Side-chain changes in a nanobody designed against SsrA-binding protein

The target is bacterial SsrA-binding protein: MKTLISNKRILREYGLAEKYEAGIKLLGLEVKALKEGKGNLKGSIVKIADKKILLIGFNIPPYSRAADKNYQPTRSRILLLNKREIKKLAGFLSQKGYSAFPLRIYLKNNLIKVELGVGRKLKKYEKKREAKERQEEKDLQMCYNSSQLG

The starting nanobody, numbered sequentially along its chain, is: QVQLVETGGGLVQAGGSLRLSCAASGRALFMYSIAWFRQAPGTEREFVALIKTPGTTNYADSVKGRFVISRDNDKNMAYLQMNSLKSEDTAIYYCGAIRGYSRGDLRPPSSYAYWGQGTQVTVSS

Predicted complex (target, then binder):
């Protein structure tokens, strides 16, 4: 499993209640661009519309200068979840203040996947506490990773 | 790291009701799955009830229909409403927490990373 694009900075503003692994419908040249690490999740959002899950504002630049001139780098893209997951996601999003957002794009079994986060915006005091917890987990994770890599 | 404190325990007559509270601090509770467990002397910690976001609940068969687990994420609180109490419900009750995105079976007590100190519930006949 290899991370291609990360958007973990959003967790400075949002507390994470749940995560999902989603497929994503891509054009062939988008797959090539993503495998080279090109693309930007900043500002992208996840919405449910017409019983489909859309990733909006995900920027994937054209792979080559021979690309289709009508190509839209930030075109909306369909995310693929099973029916049970779609129902759970809809349940979260019906609650006031909850949002869905991409956390990262990664390769799994040579397929491009999207890690979706679901959560709500942190209150001021919660952001301060999350920053402290994130630093403590980072310190402990470095220790554990060193022992695991041995 | 979330810190948990249980309150609301006490002595109650059989058939009575009691509401336990689990106050969370350090982290926002909405990011966690919350469960209640209980332990009588000489026994292992026993699963009672579980609540996940956005509201999925699970109950042990012995308490189903009598106990209601709930949470108020704005107040950083979880609750266990215990009705129609029996002498068999006498135990120390603990709330436990694990990150909401954790996978696997959440009925075993070993699945939980954070615990309160417990509150005693005694049901007299």
């Amino acid at each position: 499993m290899k991370t291609l694009i990360s958007n973990k900075r959003i967790l400075r503003e949002y507390g994470l209640a749940e995560k999902y692994e989603a497929g994503i419908k891509l054009l062939g040249l988008e797959v090539k661009a993503l495998k080279e690490g090109k693309g930007n999740l900043k500002g992208s959002i996840v919405k449910i519309a017409d019983k489909k899950i859309l990733l909006i504002g995900f920027n994937i630049p054209p792979y080559s200068r021979a690309a289709d001139k009508n190509y839209q780098p930030t075109r909306s893209r369909i995310l693929l979840l099973n029916k049970r997951e779609i129902k759970k996601l809809a349940g979260f999003l019906s609650q006031k203040g909850y949002s869905a957002f991409p956390l990262r794009i990664y390769l799994k079994n040579n397929l491009i996947k999207v890690e979706l986060g679901v959560g709500r915006k942190l209150k001021k005091y919660e952001k301060k506490r999350e920053a402290k917890e994130r630093q403590e987990e980072k310190d402990l994770q470095m220790c554990y990773n060193s022992s695991q890599l041995g | 790291q979330v810190q948990l404190v249980e309150t609301g325990g006490g002595l109650v007559q059989a058939g009575g009701s009691l509401r336990l509270s689990c106050a969370a601090s350090g982290r926002a509770l909405f990011m966690y799955s919350i469960a209640w467990f209980r332990q009588a002397p000489g026994t292992e910690r026993e699963f009672v009830a579980l609540i996940k976001t956005p509201g999925t609940t699970n109950y042990a068969d012995s308490v189903k229909g009598r106990f209601v687990i709930s949470r108020d994420n704005d107040k950083n609180m979880a609750y266990l409403q215990m009705n129609s109490l029996k002498s068999e419900d006498t135990a120390i009750y603990y709330c436990g927490a694990i990150r909401g995105y954790s996978r696997g079976d959440l009925r075993p007590p070993s699945s939980y990373a954070y615990w309160g100190q417990g509150t005693q519930v005694t049901v007299s006949s």

All structures and outcomes here come from a structural model, so they are plausible predictions that no measurement has checked.

1. R27L and A28G, both in CDR1, together give a better predicted binder than the starting design. The binder's Arg27 forms salt bridges with Glu130 and Glu133 on a target helix, and Ala28 rests against the target's Glu126. Their replacements only graze that helix, Leu27 at Tyr125 and Arg129, and Gly28 at Tyr125 and Glu126. The gains lie elsewhere in the binder: Arg99 pairs with the target's Glu130, Val2 meets Arg129 and Met31 reaches Leu122, although Gln1 loses a backbone hydrogen bond to Glu133. Removing Arg27 may free the acidic patch for Arg99, but neither change can be credited alone. This design becomes the template, the running best on which changes are made.

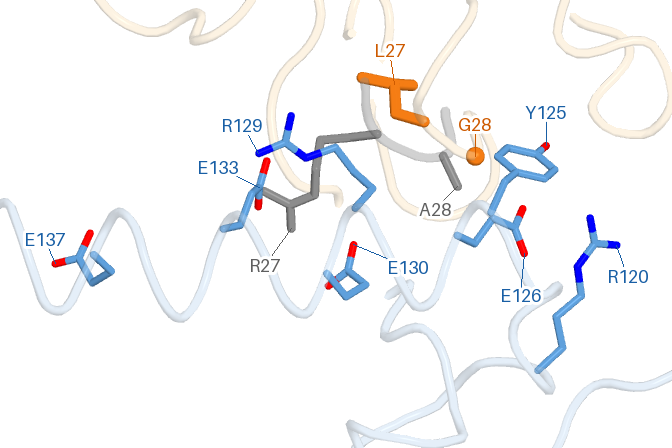
R27L and A28G near target Tyr125, Glu126, Arg129, Glu130 and Glu133, with old side chains gray, new ones orange and target residues blue. Only one of the repeated predictions is pictured each time, with dashes for its possible hydrogen bonds; the text goes by what most predictions agree on, which may be fewer bonds.

2. G26V with G28M, again in CDR1, is predicted to diminish binding relative to the template. Val26 brushes the target's Arg129 as lightly as glycine does, while Met28 lies against target Leu122, Glu126 and Glu130. The nanobody shifts, and its Arg99 gains a salt bridge to target Glu137, but its Val2 leaves Arg129 and its Met31 leaves Leu122. The added bulk seems to win new contacts by displacing more useful ones. Both glycines stay.

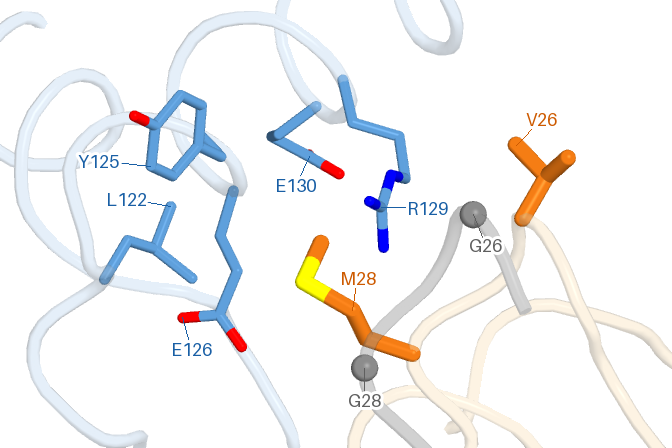
G26V and G28M beside target Leu122, Tyr125, Glu126, Arg129 and Glu130.

3. M31W in CDR1 with Y101K in CDR3 makes a far poorer predicted binder. In the template, Met31 nestles among the target's Gly15, Leu16, Leu122 and Glu130, and Tyr101 covers Leu16, Glu18 and Lys19 on a target strand. The model cannot place the variant reliably, so there are no new contacts to compare. Tryptophan may be too bulky for the methionine's space, and lysine swaps a broad ring for a positive charge near Lys19. Either or both could be responsible.

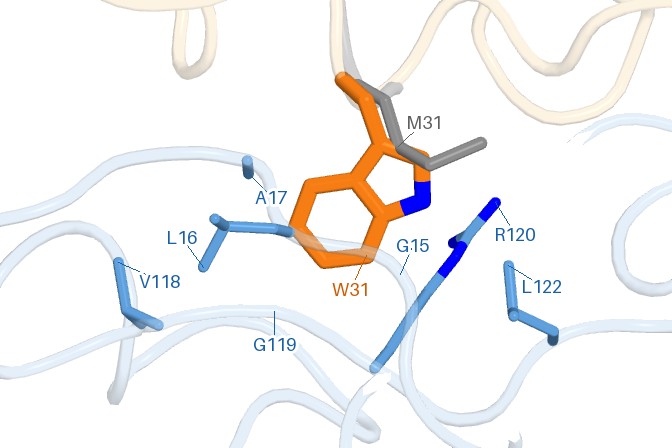
M31W laid onto the template's pose, with target Gly15, Leu16, Ala17, Arg120 and Leu122.

4. M31Q alone leaves the nanobody less likely to bind, by the model. Gln31 still touches the target's Gly15 but gives up Leu16, Leu122 and Glu130. In CDR3, the binder's Arg103 loses its hold on target Glu18 and Lys19, while its Tyr114 gains a hydrogen bond to Arg129. Glutamine is about as long as methionine but has a polar tip, and in this template it appears to settle less well between the leucines. The losses at Arg103 may matter just as much.

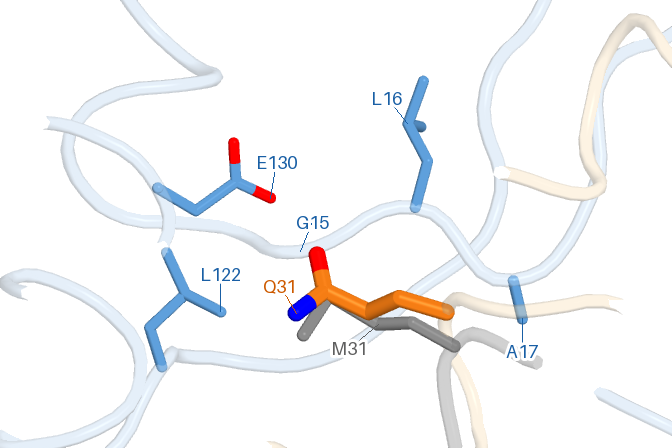
M31Q among target Gly15, Leu16, Ala17, Leu122 and Glu130.

5. Y101D is predicted to diminish binding. Asp101 stays against the target's Lys19 and forms a salt bridge with it, but no longer covers Leu16 and Glu18 as tyrosine does. The binder's Arg103 also loses its hydrogen bond to the Lys19 backbone. The new charge pair apparently does not repay the surface lost with the ring, perhaps because exposed salt bridges compete with water and the acidic Glu18 is close by.

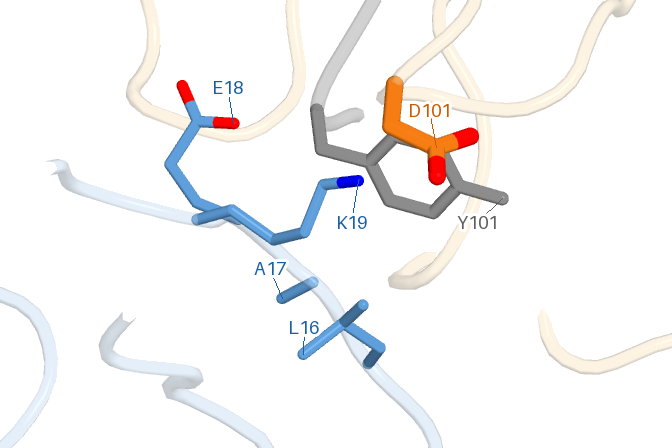
Y101D against target Leu16, Ala17, Glu18 and Lys19.

6. With M31Y and R103D together, the model finds the nanobody far less likely to bind. The template's Met31 fits against the target strand and Leu122, while Arg103 in CDR3 makes a salt bridge to target Glu18 and a hydrogen bond to the Lys19 backbone. No dependable arrangement emerges for the variant. Aspartate would face Glu18 with a like charge, and a rigid ring may crowd position 31, but this step cannot separate the two effects.

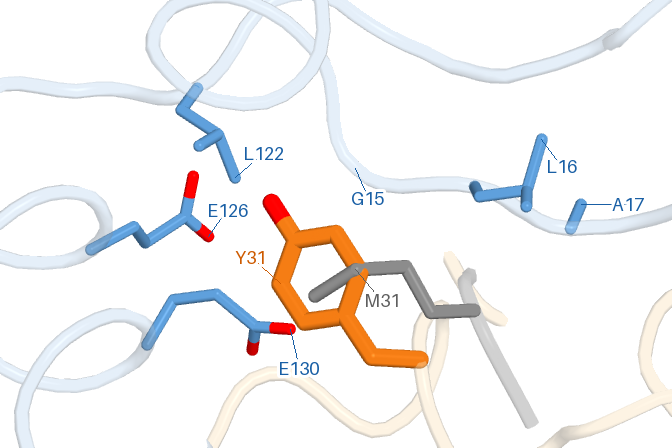
M31Y with target Gly15, Leu16, Leu122, Glu126 and Glu130.

7. R99Y, in CDR3, yields a far poorer predicted binder. Arg99 forms salt bridges with Glu130 and Glu133 on the target helix, and with tyrosine there the binding mode becomes uncertain. Tyrosine can donate a hydrogen bond but has no positive charge to offer the carboxylates, which is a likely cause.

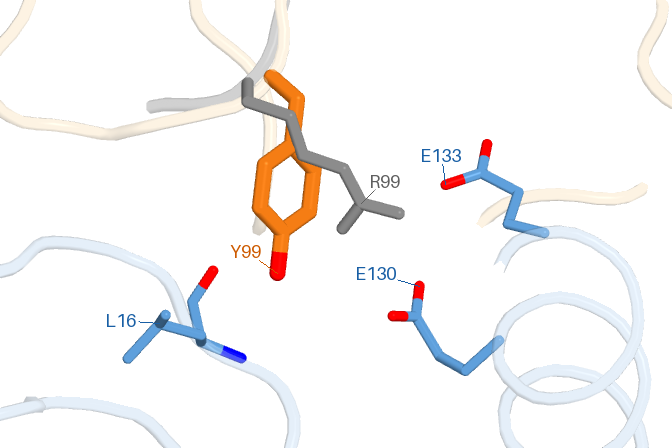
R99Y laid onto the template's pose, near target Leu16, Glu130 and Glu133.

8. R99L is predicted to diminish binding sharply. Leucine cannot reproduce arginine's salt bridges to target Glu130 and Glu133, and the model again finds no convincing complex. Since a polar aromatic and a smaller aliphatic residue both fare badly, the position probably depends on arginine's charge and reach. The template keeps Arg99.

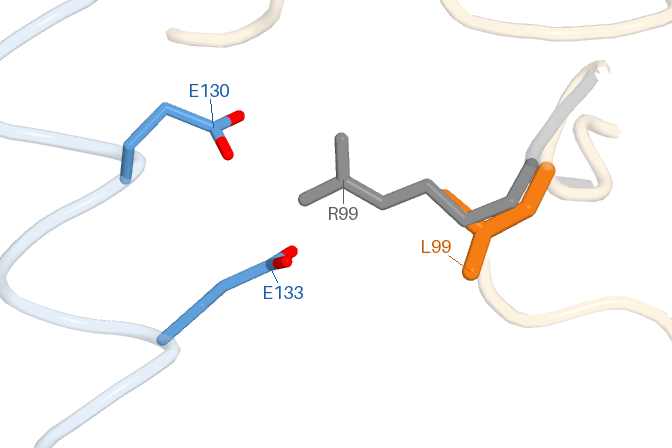
R99L laid onto the template's pose, facing target Glu130 and Glu133.

9. Y32N, in CDR1, makes the design much less likely to bind, by the model. The template's Tyr32 hydrogen-bonds to target Glu133, whereas the variant has no trustworthy placement. Asparagine can form hydrogen bonds too, but it may be too short to span this gap. The ring might also support the nanobody's own loops, something the target contacts cannot show.

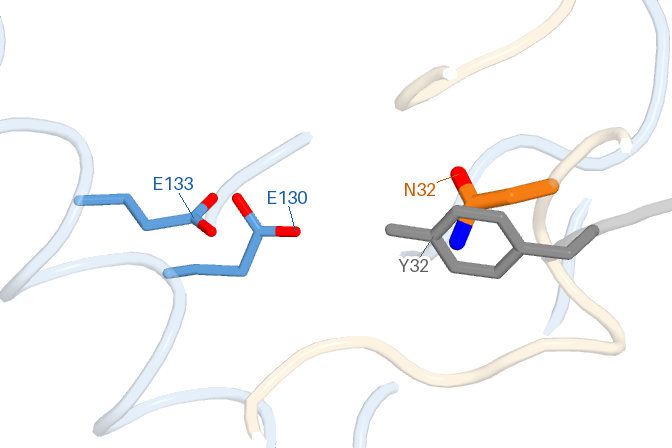
Y32N near target Glu130 and Glu133.

10. T53I, in CDR2, gives a poorer predicted binder. Thr53 leans on the target's helical Phe92 and hydrogen-bonds to the backbone of Ala17 in the strand. Isoleucine preserves the Phe92 contact but has no hydroxyl for that bond. The binder's Arg103 also lets go of Glu18 and Lys19, which suggests that the threonine helps align the nanobody along the target strand.

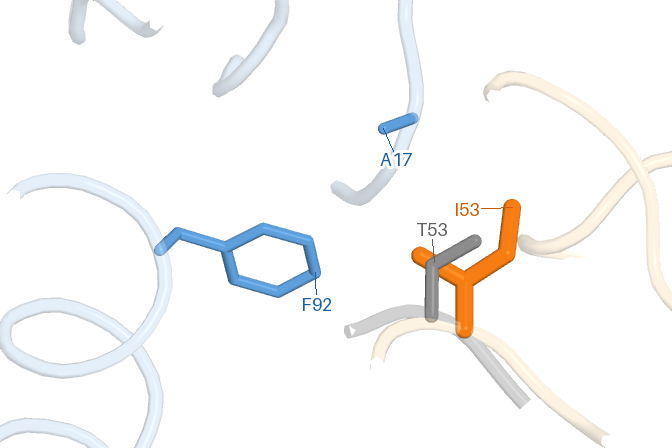
T53I with target Ala17 and Phe92.

11. L27R with Y32F is predicted to diminish binding. The restored Arg27 touches target Arg129 and regains salt bridges to Glu130 and Glu133, far more than Leu27 contributes. Phe32, lacking a hydroxyl, loses the hydrogen bond to Glu133 and has no lasting contact with the target. The binder's Gly28 gains a backbone hydrogen bond to Glu126, while its Val2 comes off Arg129. Another arginine may add little where Arg99 already serves the glutamates, although the cost could equally come from Y32F.

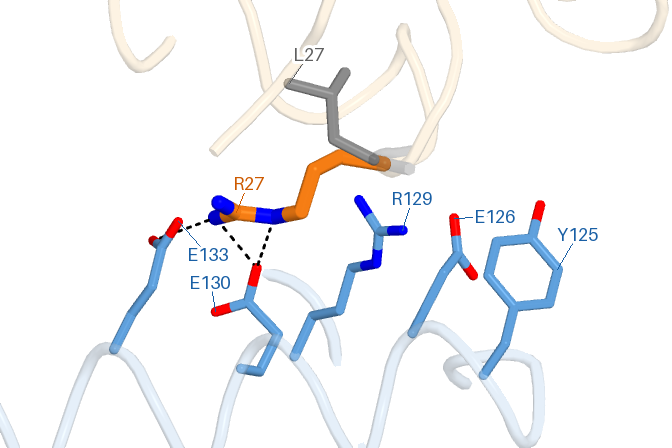
L27R alongside target Tyr125, Glu126, Arg129, Glu130 and Glu133.

12. P54A, in CDR2, is predicted to boost binding. Proline and alanine both sit against the target's Phe92, so the contacts at this position do not explain the gain. One possibility is that releasing proline's backbone constraint lets the loop settle more comfortably while a methyl group maintains the nonpolar contact. The template now carries R27L, A28G and P54A.

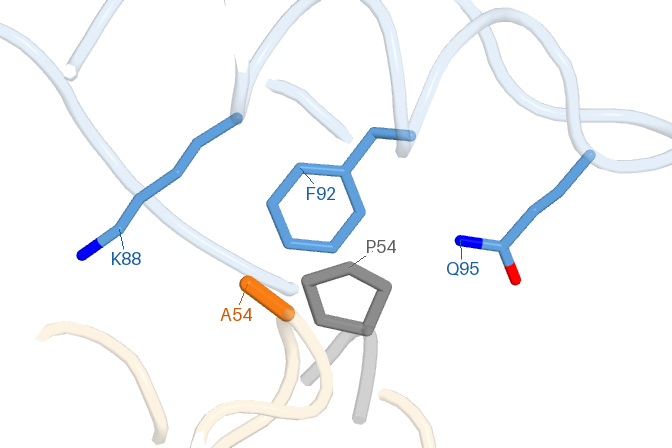
P54A near target Lys88, Phe92 and Gln95.

13. R103W is a poorer predicted binder than the new template. Arginine's salt bridge to target Glu18 and its hydrogen bond to the Lys19 backbone both disappear, and Trp103 finds no stable partner. The binder's Tyr32 recovers its hydrogen bond to Glu133, which this template lacks, but that does not make up the difference. The site seems to reward a long, charged hydrogen-bond donor over aromatic surface.

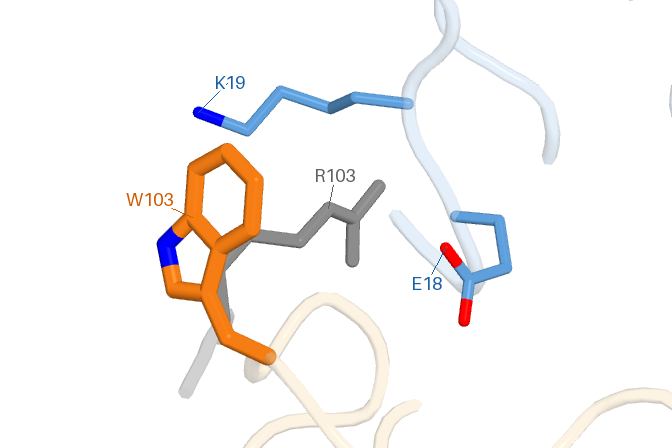
R103W beside target Glu18 and Lys19.

14. M31W combined with T53Y is far less likely to bind, by the model. In the template, Met31 touches target Gly15, Leu16, Leu122 and Glu130, and Thr53 fits against Ala17 and Phe92 while bonding to the Ala17 backbone. The variant cannot be positioned with any certainty. Large rings at these close contacts plausibly hold the nanobody off the strand. Every design with an aromatic residue at 31 fares very badly, but each carries a second change, so the blame is not isolated.

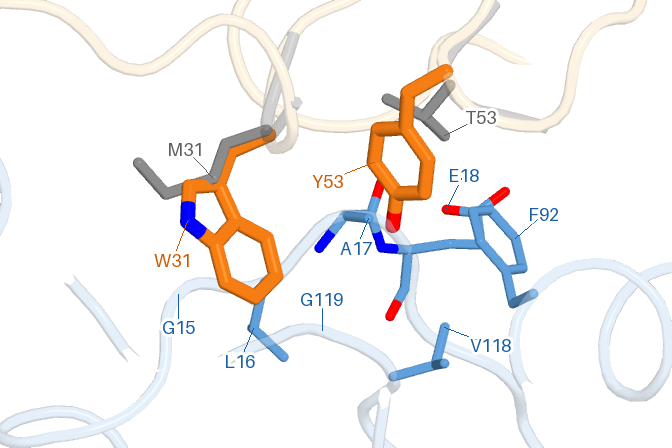
M31W and T53Y laid onto the template's pose, with target Gly15, Leu16, Ala17, Glu18 and Phe92.

15. F30M, in CDR1, is predicted to diminish binding greatly. Phe30 lies against the target's strand residues Gly15 and Arg120, and with methionine the model settles on no reliable complex. A flat ring is well suited to covering the exposed backbone of a glycine and lying along an arginine. Methionine is also hydrophobic, so the result suggests that shape and rigidity matter here.

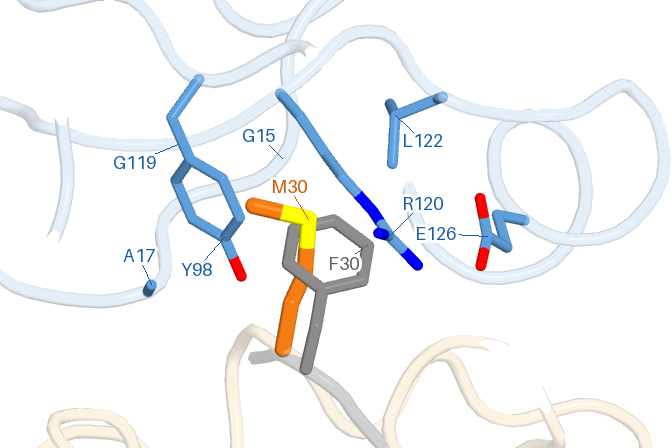
F30M laid onto the template's pose, among target Gly15, Tyr98, Gly119, Arg120 and Leu122.

16. M31Q, now on the template containing Ala54, leaves predicted binding about the same. Gln31 retains contact with target Gly15 and Leu16, loses Leu122, and hydrogen-bonds to Glu130 where methionine simply touches it. The binder's framework Asp74 loses a salt bridge to target Arg120. Unlike in step 4, the amide finds a partner and Arg103 keeps its contacts, which may be why the same change is tolerated here. With no clear gain, the template keeps Met31.

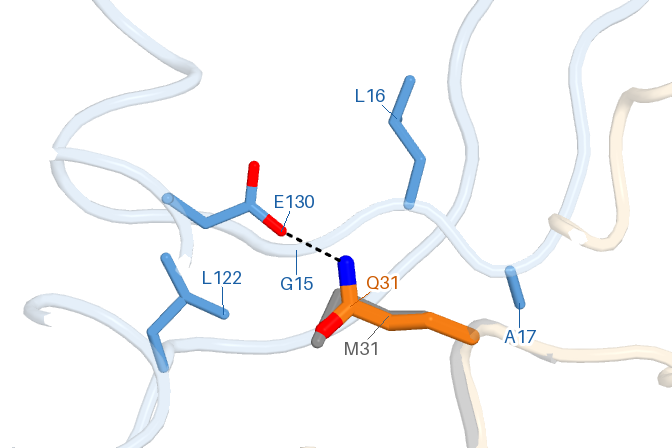
M31Q with target Gly15, Leu16, Ala17, Leu122 and Glu130.

The best design overall is the one from step 12, carrying R27L, A28G and P54A. It is a far better predicted binder than the starting nanobody, and its interface is modelled with confidence.

Its sequence is: QVQLVETGGGLVQAGGSLRLSCAASGLGLFMYSIAWFRQAPGTEREFVALIKTAGTTNYADSVKGRFVISRDNDKNMAYLQMNSLKSEDTAIYYCGAIRGYSRGDLRPPSSYAYWGQGTQVTVSS

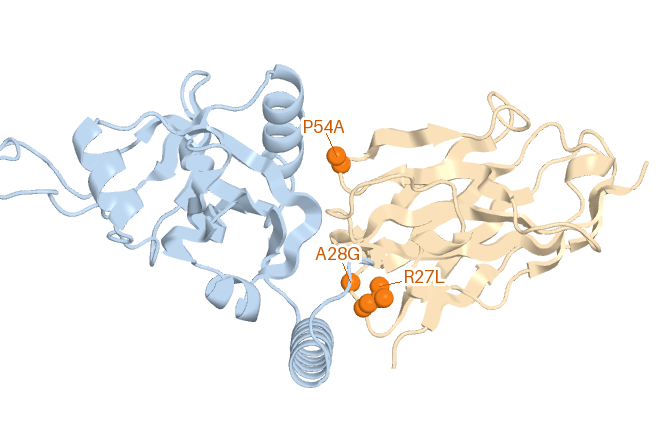
The whole final complex, with the target pale blue, the binder pale orange and the side chains that differ from the start as orange spheres.

The predictions favor a binder that holds both the target strand from Gly15 to Lys19 and the acidic helix face at Glu130 and Glu133. Along the strand, they favor a flat aromatic ring at binder position 30 and a slim, flexible side chain at 31, where methionine is the steadier choice and glutamine is tolerated in the design with Ala54. They also favor threonine's hydroxyl at 53 for the Ala17 backbone, a broad tyrosine at 101, and arginine at 103 for Glu18 and the Lys19 backbone. Against the target's Phe92, alanine at 54 is preferred to proline.

On the acidic helix, the predictions strongly favor the binder's Arg99, with tyrosine retained at 32 even though its hydrogen bond comes and goes. The binder's Val2, Asp74 and Tyr114 add contacts to target Arg129, Arg120 and Glu133 respectively, though none is tested directly. The lightly touching pair Leu27 and Gly28 does better than the alternatives tried, even those that make more contact locally.

The predictions argue against replacing the arginines at 99 and 103 with neutral residues, giving up the rings at 30, 32 or 101, or removing the hydroxyl at 53. On the less direct evidence of paired changes, they also disfavor added bulk at 26 and 28 and large aromatic side chains at 31 and 53.